# Side-chain replacements in a minibinder against a HicB family antitoxin

The target was the toxin-antitoxin system HicB family antitoxin from Dehalococcoidia.

Target sequence: MMVTAKNNLEEKIEYYINLPYTMTIKHRPEQGGYYVAGYIELPDLTMTGDTPEEAVRELLNERRDWFKTCLSLGIKIPLPVDTPRYSGEIRVRMPPSLHQTLAQRAASEGVSLNQYMVTGLARAVGLDK

Starting binder sequence: SKYTVEEYEEMLRALEERLARLKTKVERAERNGGFDAEAFAQVVETVGQIFNTKAELGHAERLAARA

Here is the predicted structure of the unmutated complex.
């Protein structure tokens, strides 16, 4: 039971580690110069180094503990800005006669049913102009 | 750096102690069927301060090693 709970935490940490966060590296000229590495989406997680490579290495080493701390305490972890909030995929229910009409018109125009529907929806919301 | 290595280490110790107290406060409210939103906001802030202080400590340690 305790082993199962620990495995769930590690699985959650791996999930966040593999998300496409956007890394930043900033140069600070003070005190002979140094570098700050972080992620745009995770403003509370930054590390430093005397070189860009060192700053990134420190960030990669420390991020696991940061995710673990947040998950253990119930702190919300932001998702990457490019994570789709809308997948672009939906399931649509329609009358069978409409389905037939769409399929026939798509075929007559030499496009897939999906492409024909996407074009029609874009026109309906004003994105075809 | 803004502080010495020893000063950053003391700041981390103080922040960790504060975090432990805040966690107890949040857990107590949860045992009573509630949620202490103010204490939880302070947990979030304190965690951010801990990680920022760790980064500054690392920089201070590198500066001290150059002496």

All structures and binding effects described here were predicted by computation, and none was measured.

## Trial 1: V44->L/R62->F

The double replacement V44->L/R62->F brought a large predicted loss against the starting design. In the binder's second helix, V44 had rested on target I75, while R62 had hydrogen-bonded to target T48 and formed a salt bridge with target D50. The variant could not be placed reliably on the target. Phenylalanine cannot supply arginine's polar contacts, but the larger side chain at 44 may also have contributed.

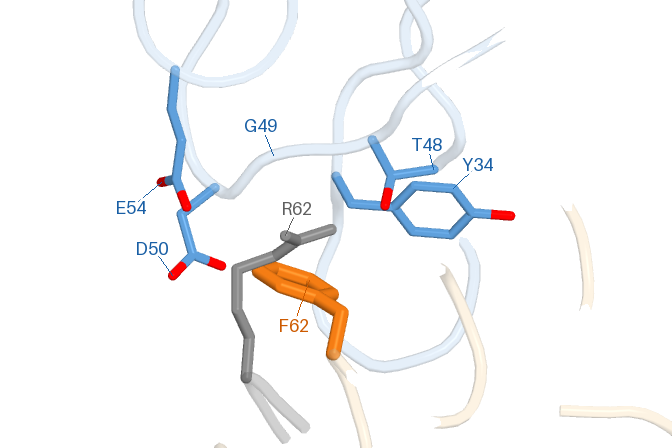
Binder R62->F near target T48, G49 and D50, with the old side chain in gray, the new one in orange and target residues in blue. In every panel, a dashed line is a polar contact in that particular model; the text follows the consensus of the predictions, so the two can differ.

## Trial 2: A55->N

With A55->N, the binder came out far behind in the prediction. A55, in the second helix, had lain against target M47, its backbone hydrogen-bonded to target T48. No dependable binding arrangement emerged for the variant. One inference was that the helix ran too close to this target strand to admit a larger, polar side chain.

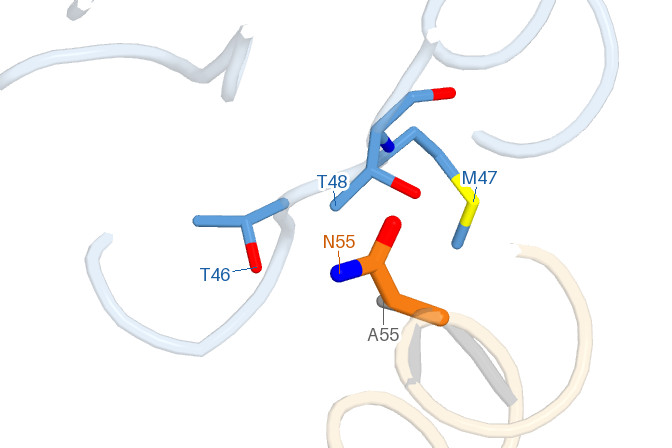
Binder A55->N, laid onto the earlier design's pose, beside target T46, M47 and T48.

## Trial 3: F40->Y/L63->I

A predicted loss followed F40->Y/L63->I. Binder F40 had packed against G74 and I75 in a target loop, whereas Y40 hydrogen-bonded to the G74 backbone, and binder V43 now met I75. Toward the other end of the helix, I63 only grazed target Q31, on which L63 had rested. The new hydrogen bond apparently did not repay the lost packing, though the cost could not be assigned to either replacement.

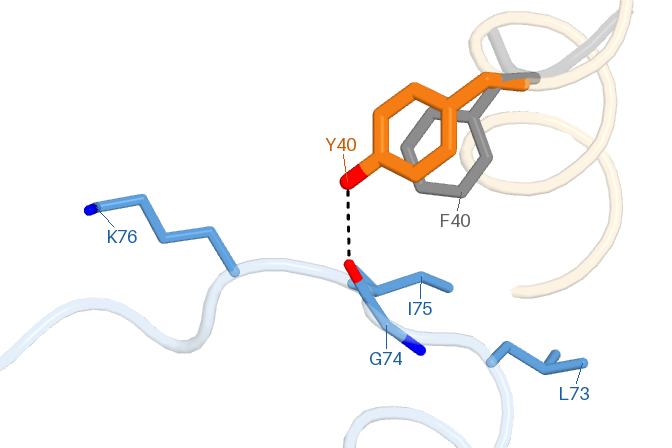
Binder F40->Y with target L73, G74, I75 and K76.

## Trial 4: S1->T

S1->T left the prediction essentially unchanged, and the starting design remained the current lead. The binder's first residue gave up a backbone hydrogen bond to target Q31, and the bond between the binder's A55 backbone and target T48 also disappeared. Neither seemed to contribute much to predicted binding.

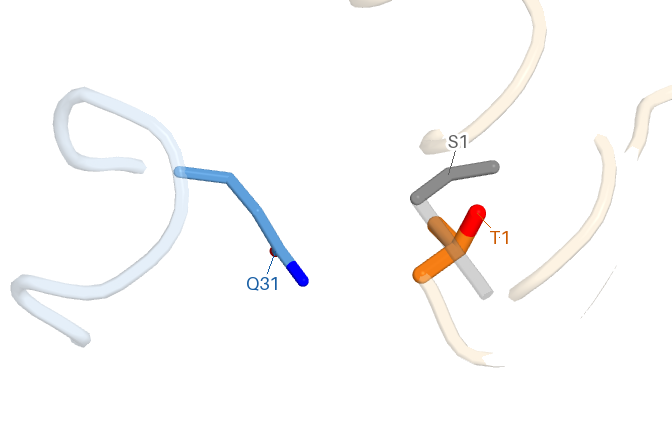
Binder S1->T next to target Q31.

## Trial 5: H59->R/R66->K

H59->R/R66->K came out ahead in the prediction and became the current lead. Both positions lay late in the binder's second helix. R59 preserved histidine's packing against target Y34, though not its hydrogen bond to target Q31, and K66 kept the salt bridge to target D50. The backbone bond from binder A55 to target T48 was lost.

These contacts did not explain the gain. Added positive charge at 59 may have suited a neighborhood containing target E30 and D50, but neither replacement was tested alone.

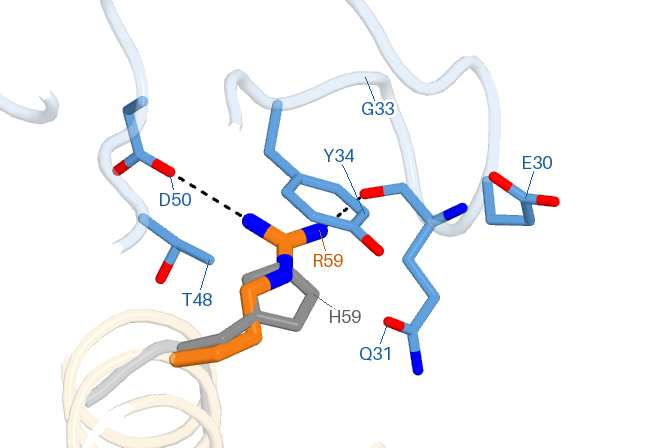
Binder H59->R among target E30, Q31, Y34 and D50.

## Trial 6: F40->L/R59->M

Against the new current lead, F40->L/R59->M produced a large predicted loss. It removed both the aromatic ring that had covered target G74 and I75 and the arginine that had lain along target Y34. The modelled complex was too uncertain to show what replaced those contacts, and either replacement could have been responsible.

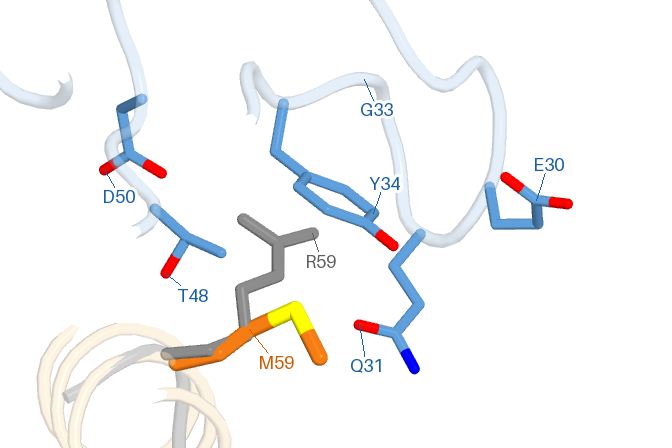
Binder R59->M in the vicinity of target E30, Q31, Y34 and D50.

## Trial 7: V44->F/A55->Q

The V44->F/A55->Q variant fell far behind in the prediction. Binder V44 and A55 had fitted against target I75 and M47, respectively, and with both enlarged no convincing complex was obtained. Crowding was a plausible cause, consistent with A55->N, although the two sites could not be judged separately.

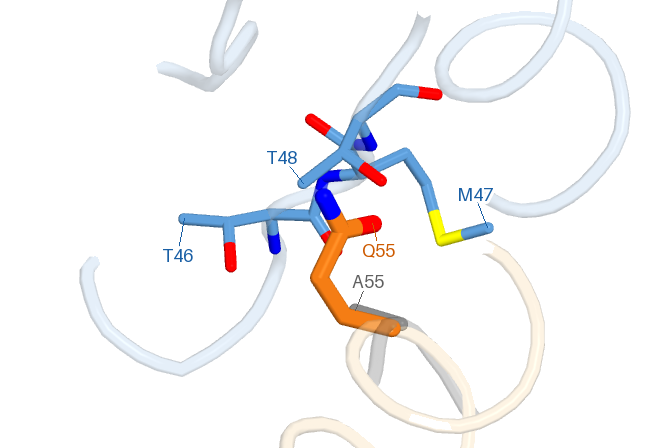
Binder A55->Q, superimposed on the earlier design's pose, with target T46, M47 and T48.

## Trial 8: A55->T

A55->T gave a predicted loss. In place of alanine's nonpolar contact with target M47, threonine made hydrogen bonds to target T46, including its backbone. Farther along the helix, binder R62 lost its salt bridge to target D50. The branched side chain may have shifted the helix, gaining local hydrogen bonds at the expense of a more distant charge pair.

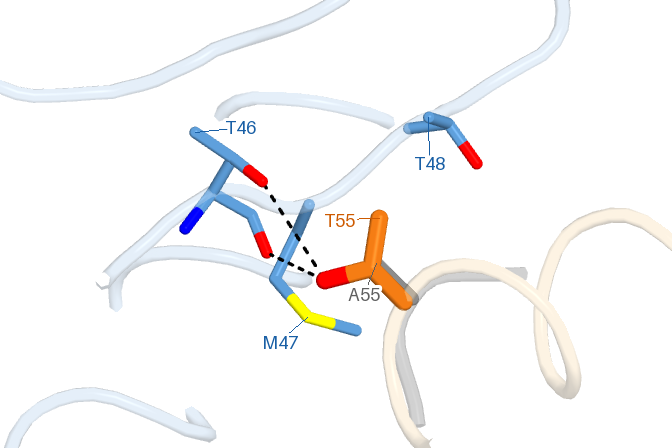
Binder A55->T alongside target T46, M47 and T48.

## Trial 9: G58->K

G58->K yielded a predicted gain and was carried into the current lead. Glycine at this position in the second helix had made no consistent contact with the target. Lysine lay against target M47 and formed a salt bridge with target E58. Both parts of the side chain thus appeared useful, the hydrocarbon stem meeting methionine and the charged tip meeting a carboxylate. Replacing a flexible glycine may also have steadied the helix.

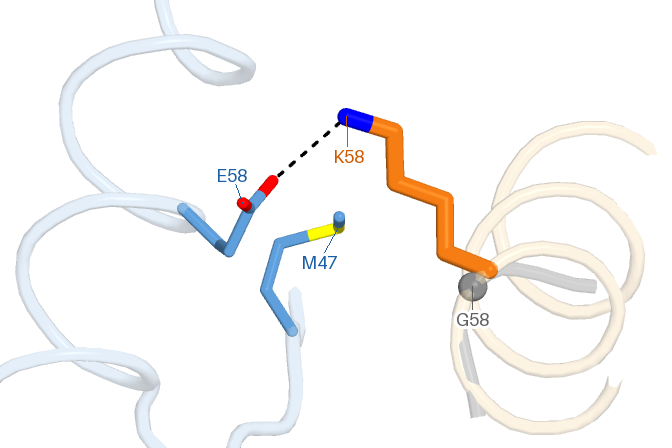
Binder G58->K with target M47 and E58.

## Trial 10: K66->L

K66->L came out behind the current lead in the prediction. Lysine, near the binder's C terminus, had paired with target D50, while leucine found no lasting partner. Since arginine and lysine had both formed this salt bridge, positive charge seemed to be the useful property at 66.

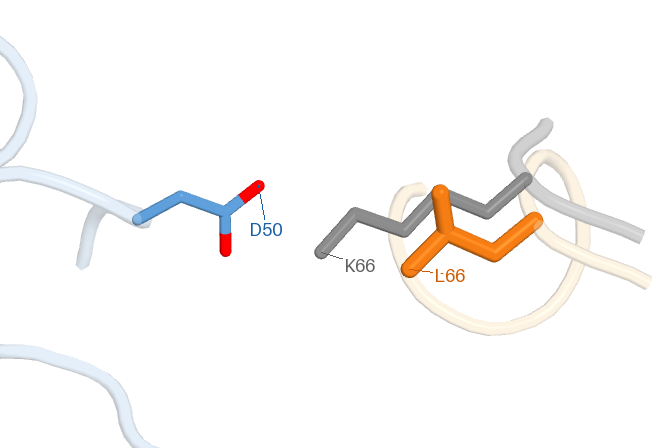
Binder K66->L and target D50.

## Trial 11: F40->L

On its own, F40->L caused a large predicted loss. Leucine did not reproduce the ring's packing against target G74 and I75 and only brushed target L73. A new contact between binder V43 and L73 did not compensate. Hydrophobicity alone therefore seemed insufficient at this loop, which probably favored the reach and flat face of phenylalanine. This replacement could have accounted for the outcome of trial 6, leaving the effect of methionine at binder position 59 unresolved.

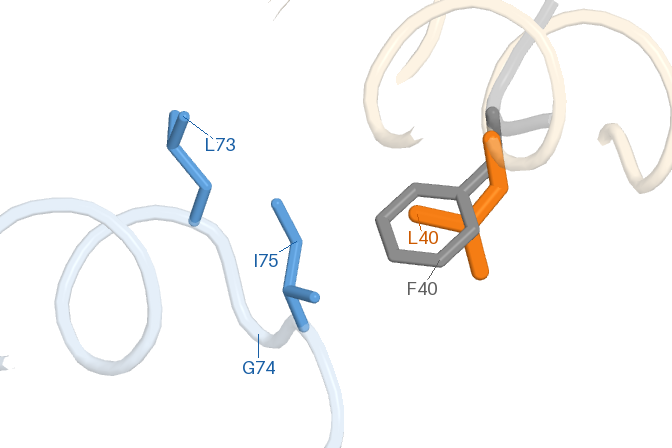
Binder F40->L beside target L73, G74 and I75.

## Trial 12: R59->I

R59->I put the binder far behind in the prediction. In the current lead, R59 rested on target Y34 and by this stage also hydrogen-bonded to target Q31. Isoleucine packed against target Y34 and T48 but offered no polar group. Elsewhere, binder A55 lost contact with target M47, and binder V43 met target L73.

The missing hydrogen bond was unlikely to be the whole cause, because the trial 5 design had advanced without it. Loss of charge, or a shift of the helix around a branched side chain, may have mattered more.

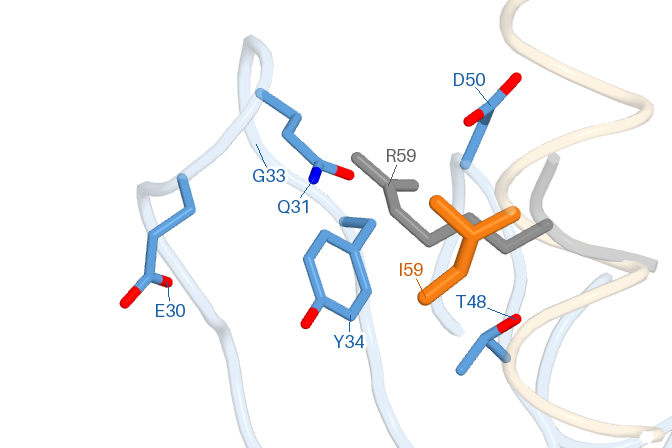
Binder R59->I among target Q31, Y34 and T48.

## Trial 13: K54->H

K54->H came out about level in the prediction and was not carried forward. Binder K54 had formed salt bridges with E62 and D65 on a target helix, whereas histidine made a hydrogen bond to E62. A polar contact apparently served about as well here, perhaps because charge pairs recover little more than the cost of displacing their surrounding water.

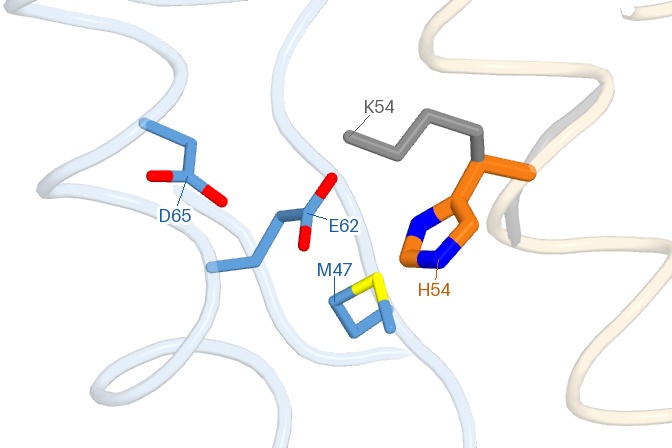
Binder K54->H near target M47, E62 and D65.

## Trial 14: F51->E

A large predicted loss accompanied F51->E. From the middle of the binder's second helix, F51 had nestled against target E62, D65, W66 and T69. The variant had no well-defined position on the target. Glutamate removed a broad nonpolar surface and would have brought negative charge close to two acidic residues, both likely penalties.

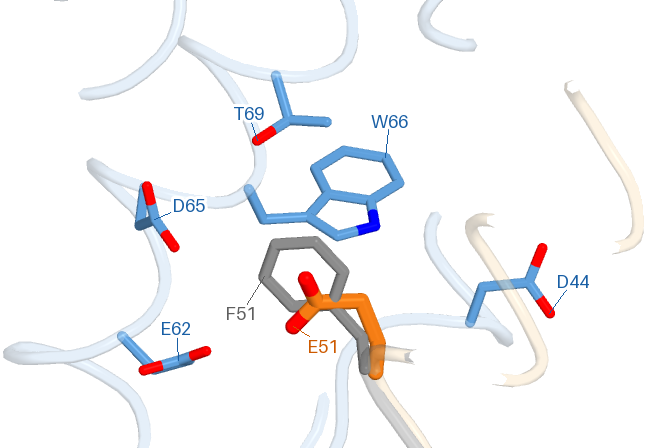
Binder F51->E, laid onto the earlier design's pose, with target E62, D65, W66 and T69.

## Trial 15: A55->V/K58->L

A55->V/K58->L finished far behind in the prediction. Binder A55 and K58 had both touched target M47, and K58 had also paired with target E58. Although the new side chains were hydrophobic, like methionine, no trustworthy complex resulted. Valine may have crowded position 55, and leucine could not have retained the salt bridge, but their separate effects remained unknown.

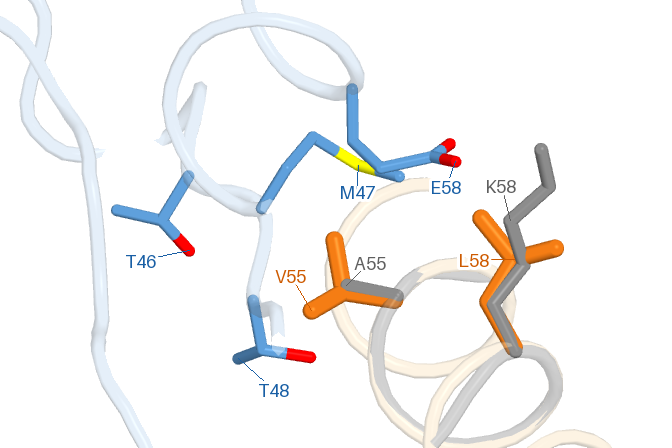
Binder A55->V/K58->L, overlaid on the earlier design's pose, with target T46, M47, T48 and E58.

## Trial 16: R62->F

R62->F alone led to a large predicted loss. Arginine had stretched across target T48 and G49, hydrogen-bonded to both the backbone and side chain of T48, and formed a salt bridge with target D50. Phenylalanine merely leaned on D50. Binder K58 also exchanged its salt bridge to target E58 for simple packing. The site appeared to need arginine's hydrogen-bond donors and charge, which could also explain trial 1 without any harm from V44->L.

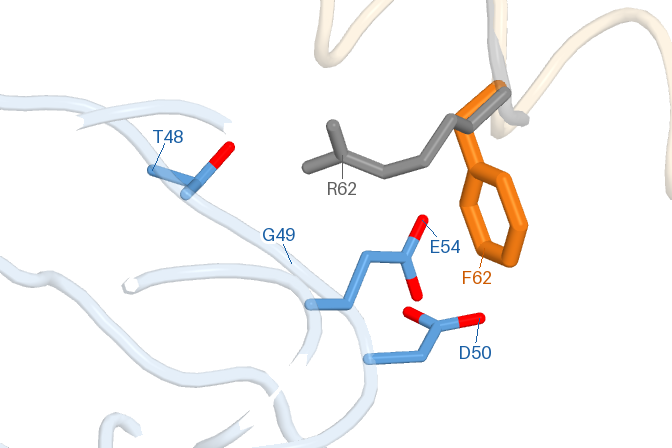
Binder R62->F with target T48, G49, D50 and E54.

## Trial 17: V43->L/F51->L

The prediction placed V43->L/F51->L far behind the current lead. Binder V43 had only skimmed target L73 and I75, whereas F51 had been seated against target W66 and its helical neighbors. The variant's placement was too doubtful to interpret. Loss of the ring was a reasonable suspect, given F51->E, but crowding by L43 could not be excluded.

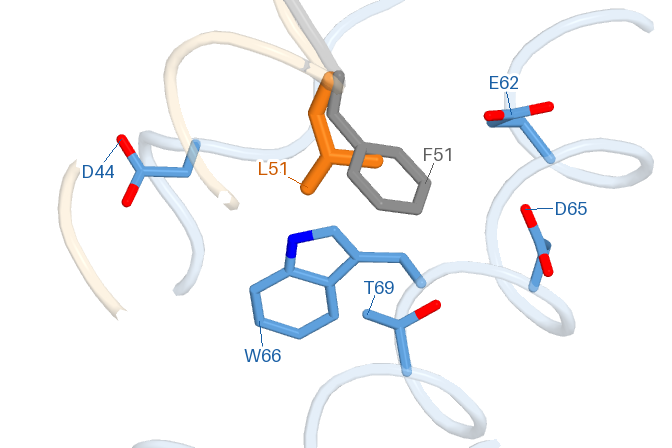
Binder F51->L, superimposed on the earlier design's pose, near target E62, D65, W66 and T69.

## Trial 18: G48->R

G48->R delivered a predicted gain and joined the current lead. Glycine, in the binder's second helix, had scarcely reached D44 in a target loop. Arginine packed against that aspartate and formed a salt bridge with it, which apparently outweighed the loss of contact between binder A55 and target M47. As at binder position 58, a long basic side chain had replaced a helical glycine within reach of a target carboxylate.

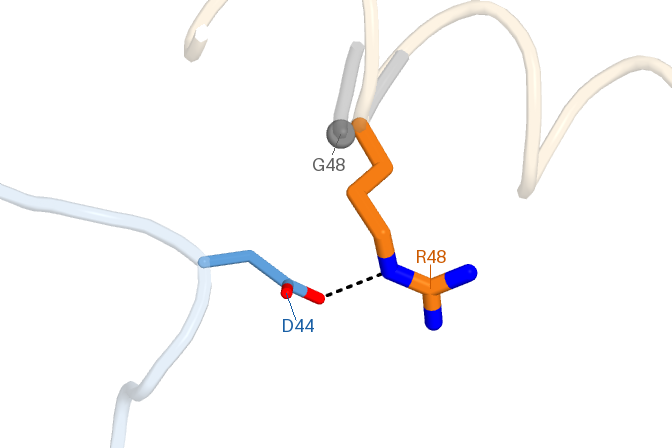
Binder G48->R next to target D44.

## The resulting design

The best design combined G48->R/G58->K/H59->R/R66->K. It came out far ahead of the starting design in the prediction, and its interface was modelled with confidence.

Final binder sequence: SKYTVEEYEEMLRALEERLARLKTKVERAERNGGFDAEAFAQVVETVRQIFNTKAELKRAERLAAKA

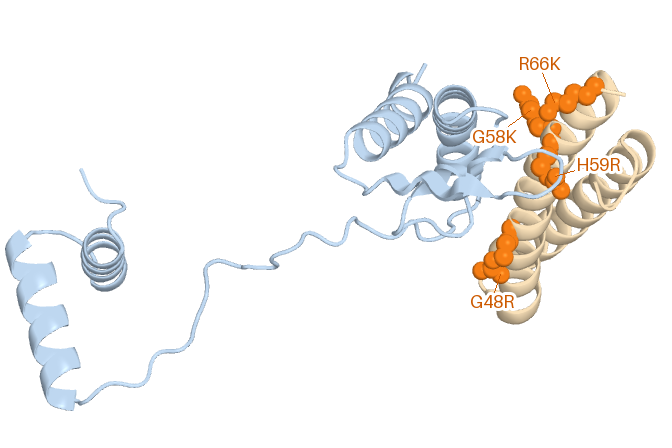
The whole final complex, with the target in pale blue, the binder in pale orange and side chains that differ from the start as orange spheres.

## What the predictions favored against this target

The predictions favored a binder helix that combined aromatic packing with basic side chains directed at the target's acidic residues. Phenylalanine was preferred at binder position 40, against target G74 and I75, and at 51, against the target helix around W66. Binder V44 and V47 added packing around target I75, and L19 and K23 from the first helix covered target L73, although none of these four was varied alone.

Among the basic residues, binder R48 reached target D44, binder K58 reached target E58, and binder R62 and K66 shared target D50, with R62 also hydrogen-bonding to target T48. Arginine was much preferred to isoleucine at binder position 59, beside target Q31 and Y34. The binder was more tolerant at 54, which accepted histidine, and at 1, which accepted threonine.

The predictions argued against enlarging binder A55, giving up either aromatic ring, placing an acid at 51, or exchanging the basic residues at 59, 62 and 66 for nonpolar ones. A new hydrogen bond was no assurance of improvement when existing packing was lost. The predicted gains traceable to single replacements both came from giving a helical glycine position a long, positively charged side chain that could reach an acidic residue on the target.